# Mutating a minibinder against a Paraburkholderia aminotransferase-family enzyme

The binder covered a largely hydrophobic helical face near the target's N-terminus and reached across neighbouring loops and strands. The target was an aminotransferase class I/II-fold pyridoxal phosphate-dependent enzyme from Paraburkholderia nemoris, possibly represented here by one domain. All structures and binding outcomes below were computed, and none was measured.

Target sequence: MAPGTLSQEIVVNLLKHGIDEHVARVRRRYQERRDAMLNALQAHLHPYATWNAPEGGFFVWVKLSVPIDARELLDKAIENGVAYVPGSEFHHDAHASSSLRLSFSSADPQLMAEAIRRLADTIAAAIKNTISD

Starting 70-residue binder: SDENIVNLGMGPIPKELKEAIKQLSLSELKDTLVLAKETKKKLKNIEQKEFVQGVIDELKKQIKKKEKQQ

The binder's N-terminal loop ran along target G81–A83 and R101–S106. Its first two helices lay against target S7–L15, while its third met target I19–R27 and the G56–F59 turn. Each mutant was built from the best design so far, the incumbent, and compared with it. Mutations always refer to the binder.

## 1. N4→R/V6→P

After N4→R/V6→P, predicted binding was about the same. In the binder's N-terminal loop, R4 lost the backbone hydrogen bond to target R118. P6, lacking an amide hydrogen, lost its bond to target G81 but still paired with A83 and packed against A115. The loop's edge appeared tolerant, and the starting design remained the incumbent.

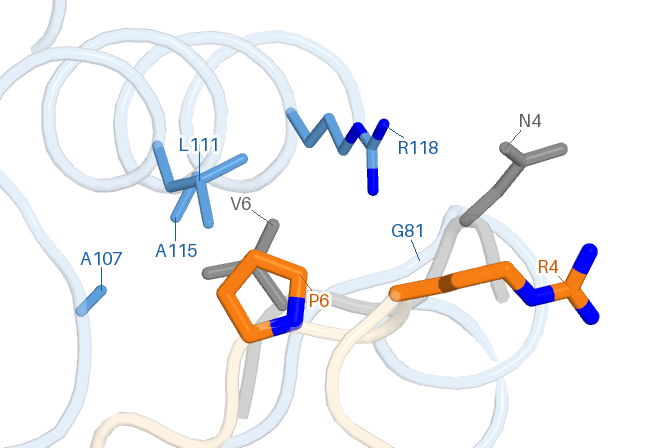
V6→P and N4→R near target G81, A115 and R118, with old side chains gray, new ones orange and target residues blue. Each close-up shows one of several predicted models, with close polar atoms joined by dashes; the text follows the consensus of the predictions, so the two can differ.

## 2. L35→G/E47→K

The L35→G/E47→K mutant underperformed the incumbent in predicted binding and could not be placed reliably. Binder L35, in helix 2, had packed against target V12 and L15, while E47, in helix 3, had formed a salt bridge with target R27. Glycine removed a hydrophobic side chain and lysine reversed a favorable charge, so either could have been responsible.

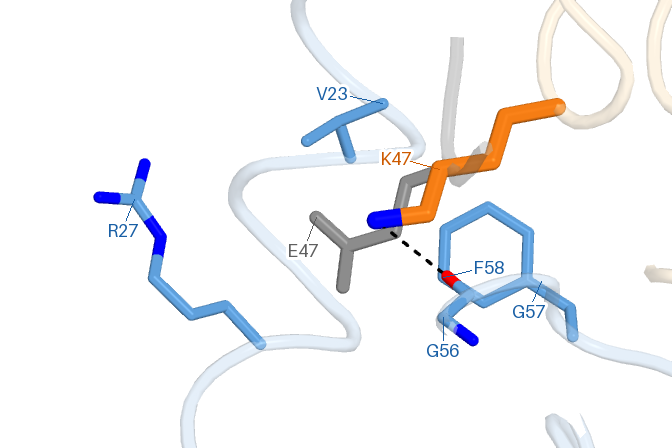
E47→K beside target V23, R27 and G56–F58.

## 3. L24→M/V55→I

For this binder, L24→M/V55→I greatly helped predicted binding. M24, in the loop after helix 1, packed against target S7 and Q8 as leucine had. I55, in helix 3, grazed target V11, L14 and L15, where valine had brushed only L15.

Hydrogen bonds appeared from binder G11, E28 and T32 to target S105, T5 and Q8, respectively, although some packing was lost elsewhere. The helices may have seated better, but neither mutation could be credited alone. This mutant became the incumbent.

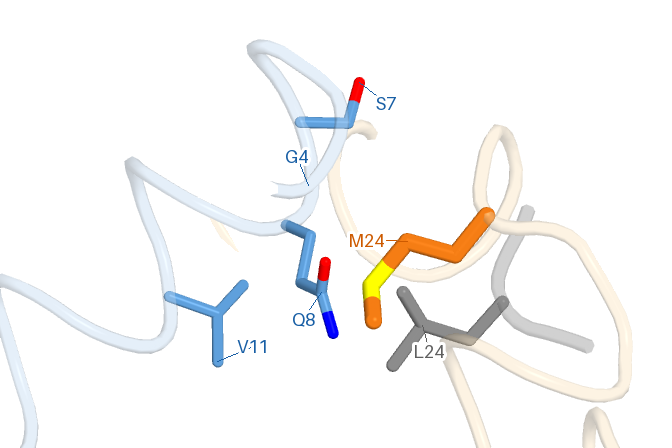
L24→M beside target G4, S7, Q8 and V11.

## 4. N7→L/E47→N

With N7→L/E47→N, the binder was expected to bind much as before, and the incumbent stayed. Binder L7 lost the backbone hydrogen bond to target S106. N47 replaced the salt bridge to target R27 with a hydrogen bond and also bonded to the G57 backbone, suggesting that a neutral polar partner for R27 could suffice.

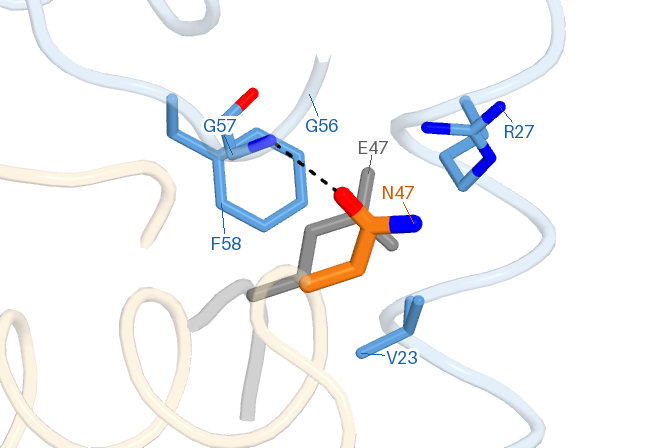
E47→N with target R27 and G56–F58.

## 5. E47→T/I55→F

Modelled binding of E47→T/I55→F fell short of the incumbent's. Binder T47 bonded to the target G57 backbone but, unlike asparagine, no longer engaged R27. F55 packed against target V11 and L14, yet the hydrogen bonds from binder helix 2 to target T5 and Q8 disappeared. Losing R27 or accommodating the larger ring may have been costly.

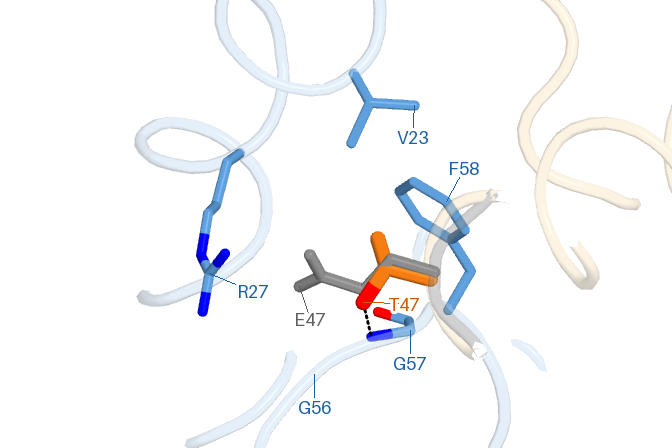
E47→T near target V23, R27, G57 and F58.

## 6. L17→K/T32→S

L17→K/T32→S severely hindered predicted binding, leaving no dependable model of the complex. Binder L17, in helix 1, had rested on target V11 and L14. T32, in helix 2, had bonded to target Q8 and packed against V11. A charge beside this hydrophobic patch, the loss of threonine's methyl group, or both may have disrupted the fit.

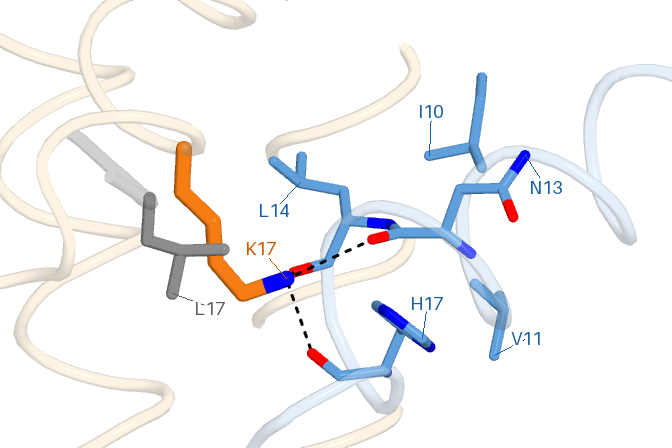
L17→K near target I10, V11 and L14.

## 7. L8→V/A36→W

After L8→V/A36→W, the binder was predicted to bind far more loosely, and its position was uncertain. Binder L8 had sat among target M37, V82, L102 and A115, while A36, in helix 2, had touched target L15. Valine may have underfilled the first site, or tryptophan overcrowded the second.

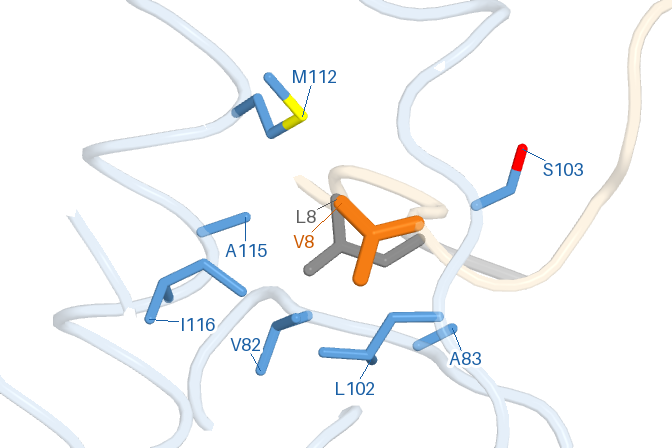
L8→V among target V82, L102 and A115.

## 8. L35→Y/E50→Q

The L35→Y/E50→Q mutant trailed the incumbent in computed binding. Binder Y35 kept target L15 but exchanged V12 for K16, and neighbouring binder A36 lost its packing. In helix 3, E50 had hydrogen-bonded to the backbone of target F58 and F59, whereas Q50 bonded only to F58. The bulkier ring and the lost negative charge were both plausible causes.

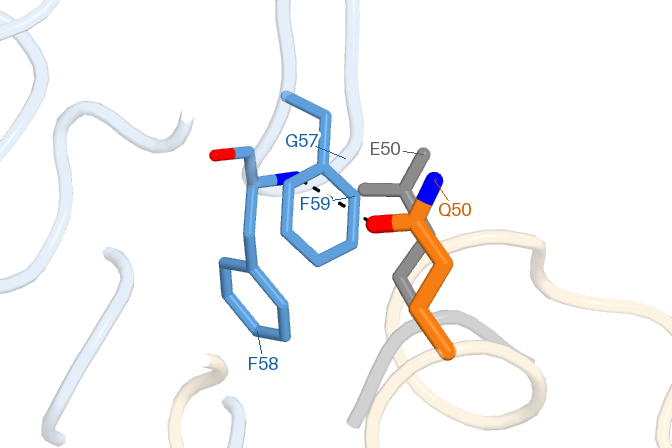
E50→Q against target G57, F58 and F59.

## 9. A36→M/Q53→W

A36→M/Q53→W greatly impaired predicted binding, and no reliable pose emerged. Binder A36 had lain against target L15, while Q53, in helix 3, had only skimmed target F90 and R101. This second setback with a larger residue at 36 suggested limited room there, although W53 may have contributed.

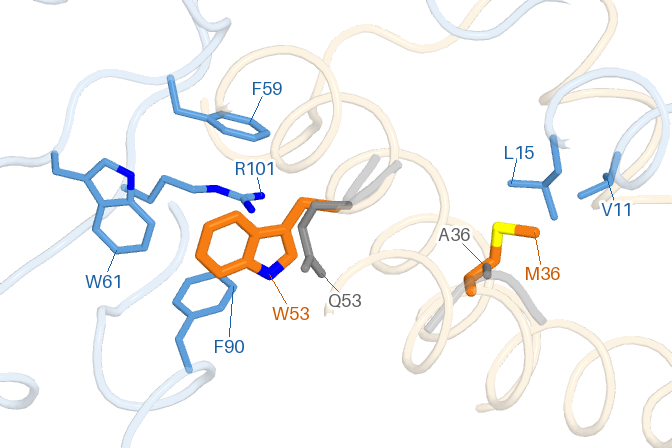
Q53→W and A36→M near target L15, F59, F90 and R101.

## 10. Q48→R/Q53→E

Following Q48→R/Q53→E, predicted binding stayed about level. In binder helix 3, R48 kept its packing on target I19 and turned a hydrogen bond with D20 into a salt bridge. E53 gained a salt bridge with target R101 and packed against F59. Exposed charge pairs often barely repay the cost of shedding water, which may explain why the incumbent held.

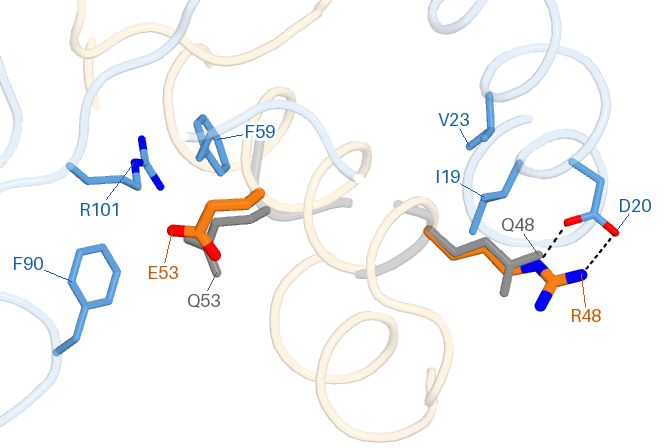
Q48→R and Q53→E with target I19, D20, F59 and R101.

## 11. M24→Q/E50→Q

The M24→Q/E50→Q mutant was predicted to bind less well than the incumbent. Binder Q24 still packed against target S7 and Q8, but Q50 again lost the bond to target F59. The binder's N-terminal loop also lost hydrogen bonds to target S105 and S106. Two declines sharing E50→Q pointed toward that mutation without isolating it.

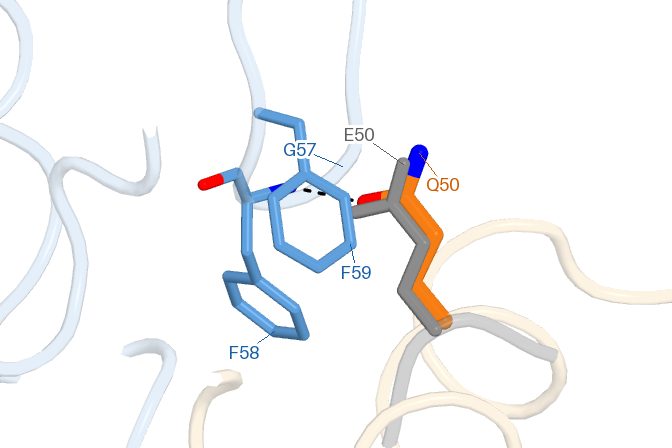
E50→Q beside target G57–F59.

## 12. L8→V/E28→D

L8→V/E28→D was roughly neutral for predicted binding and was not carried forward. Binder V8 lost leucine's hydrophobic packing but kept its backbone pairing with target A83 and S103. D28, in helix 2, still touched target Q8 but lost the bond to the T5 backbone. Since valine was tolerated here, A36→W became the likelier cause of the decline in mutant 7.

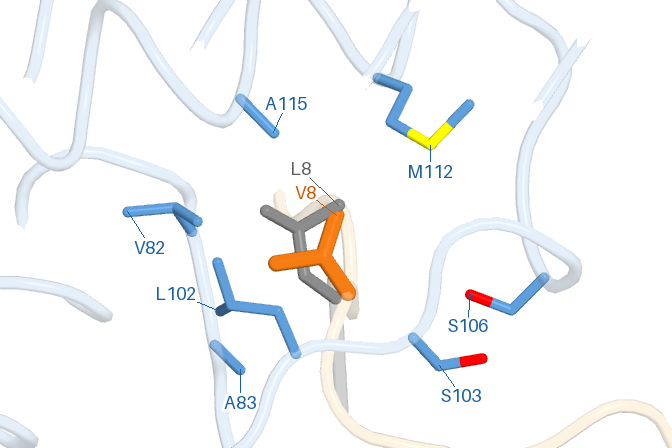
L8→V near target V82, A83, L102 and S103.

## 13. E16→Q/E50→D

After E16→Q/E50→D, the binder was expected to bind as before, leaving the incumbent in place. Binder position 16, in helix 1, made no lasting target contact with either side chain. D50, like Q50, bonded to target F58 but not F59, so that missing bond could not by itself explain the glutamine results. Negative charge near the turn's backbone amides may have mattered more.

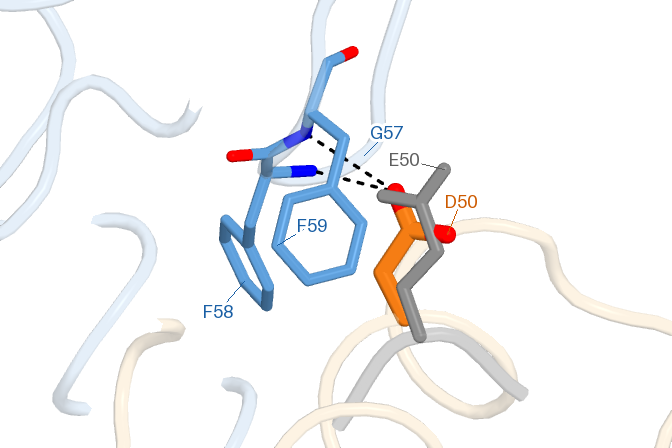
E50→D against target G57–F59.

## 14. M24→R/Q48→V

The M24→R/Q48→V mutant fell far below the incumbent in predicted binding and had no trustworthy pose. Binder M24 had covered target S7 and Q8, and Q48 had packed against target I19 while bonding to D20. Arginine put a charge at a packing site, while valine could not supply that hydrogen bond and is less suited to helices. Their effects could not be separated.

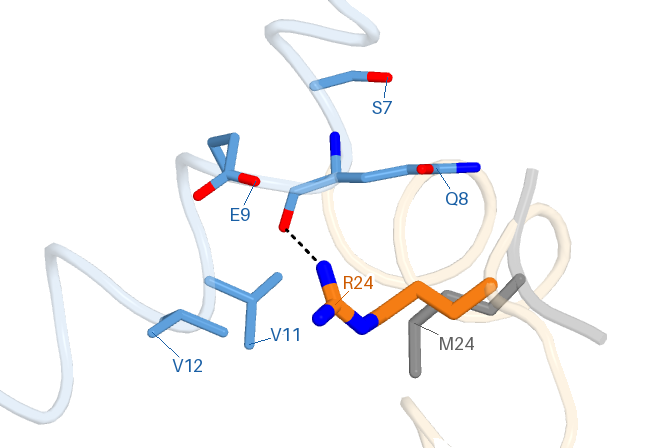
M24→R near target S7, Q8 and V11.

## 15. E16→K/L17→N

E16→K/L17→N made little difference to modelled binding and was not retained. Binder K16 gained packing against target I10. N17 lost target V11 but kept L14 and hydrogen-bonded to the I10 backbone. Position 17 could therefore accept a polar residue, so lost hydrophobicity alone seemed insufficient to explain mutant 6.

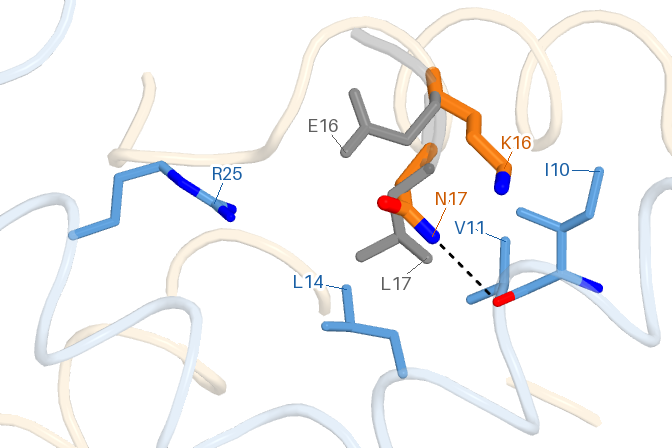
L17→N and E16→K with target I10, V11 and L14.

## 16. K15→P/A20→L

With K15→P/A20→L, the binder was predicted to bind more tightly. In binder helix 1, L20 extended alanine's contact with target S7 to I10 and V11. P15 lightly touched target R29, where lysine had made no persistent contact. Added hydrophobic packing may have helped, as may a rigid proline at the helix start. Both mutations entered the incumbent.

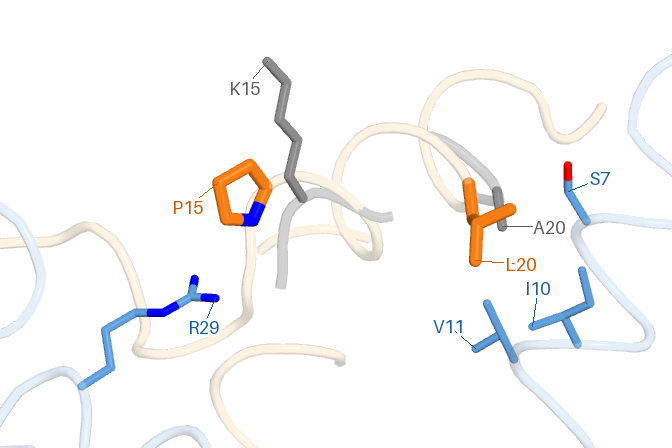
A20→L and K15→P near target S7, I10, V11 and R29.

## 17. E50→L/I55→V

Predicted binding of E50→L/I55→V was far poorer than the incumbent's, with no credible placement. Leucine could not reproduce binder E50's hydrogen bond to the target F58 backbone, while V55 shortened a side chain facing target V11, L14 and L15. The starting design had docked with V55, making E50→L the stronger suspect, though not a proven cause.

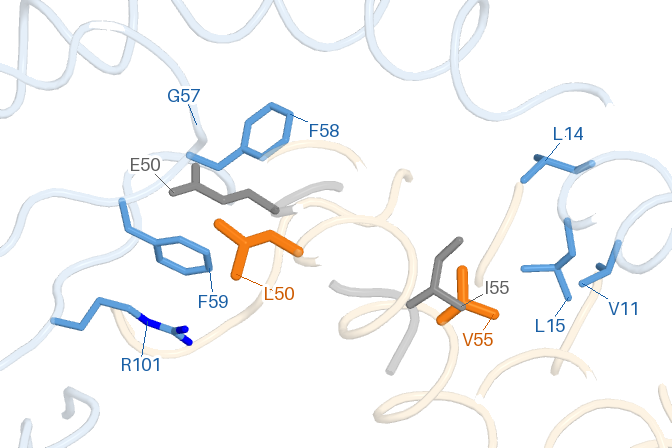
E50→L and I55→V near target V11, L14, L15 and G57–F59.

## 18. I5→M/L20→V

I5→M/L20→V improved predicted binding. In the binder's N-terminal loop, M5 kept target G81 and V82 and also reached I78. V20 lost target V11 but retained S7 and I10, adding a backbone hydrogen bond to S7. Binder P12 gained a backbone bond to target Y30, while G9 lost one to target R101. Methionine's reach or valine's compact fit may have helped, and the mutant became the incumbent.

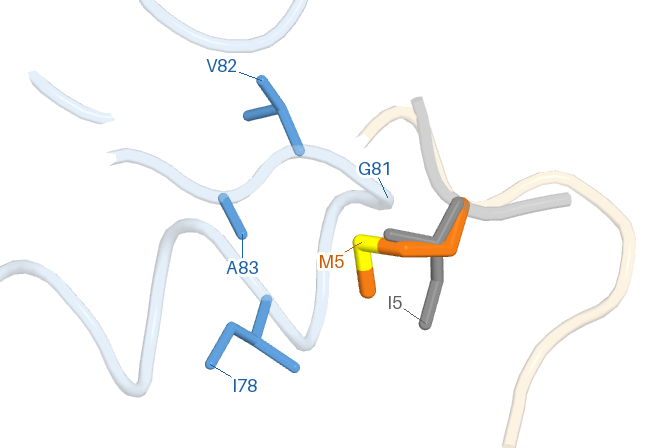
I5→M with target I78, G81, V82 and A83.

## The best design and what the target favored

The best design carried I5→M/K15→P/A20→V/L24→M/V55→I. It was predicted to bind far better than the starting design, with a confidently modelled interface.

Final sequence: SDENMVNLGMGPIPPELKEVIKQMSLSELKDTLVLAKETKKKLKNIEQKEFVQGIIDELKKQIKKKEKQQ

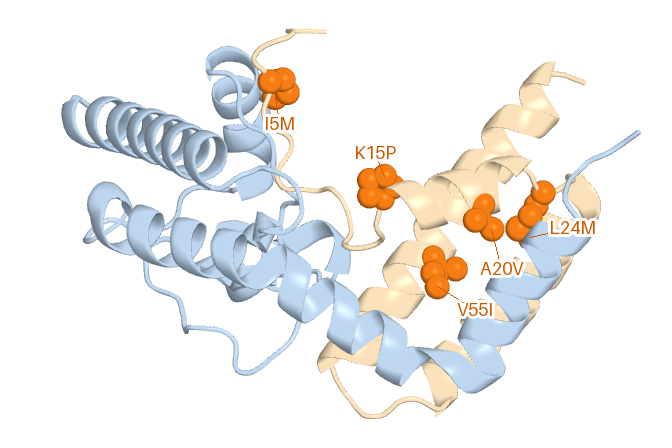
The final complex, with the target pale blue, the binder pale orange and side chains that differ from the start as orange spheres.

The predictions favored an extended binder loop whose V6 and L8 paired through their backbones with target G81, A83 and S103, with methionine at 5 reaching target I78. On the target's helical face, they favored moderately sized nonpolar side chains: binder V20 and M24 over target S7–I10, L35 and I55 near target L15, and the unmutated F51 against target L14, H22, V23 and V26. Binder helix 3 fared best with an acidic residue at 50 facing the target F58 backbone, a partner for target R27 at 47 and a polar or basic residue at 48 facing target D20. Extra salt bridges brought no evident gain.

Because mutations came in pairs, the cautions remained inferences. The predictions argued against enlarging binder A36, placing glycine or tyrosine at 35, making 24 polar, putting lysine at 17 or 47, and removing the negative charge at 50.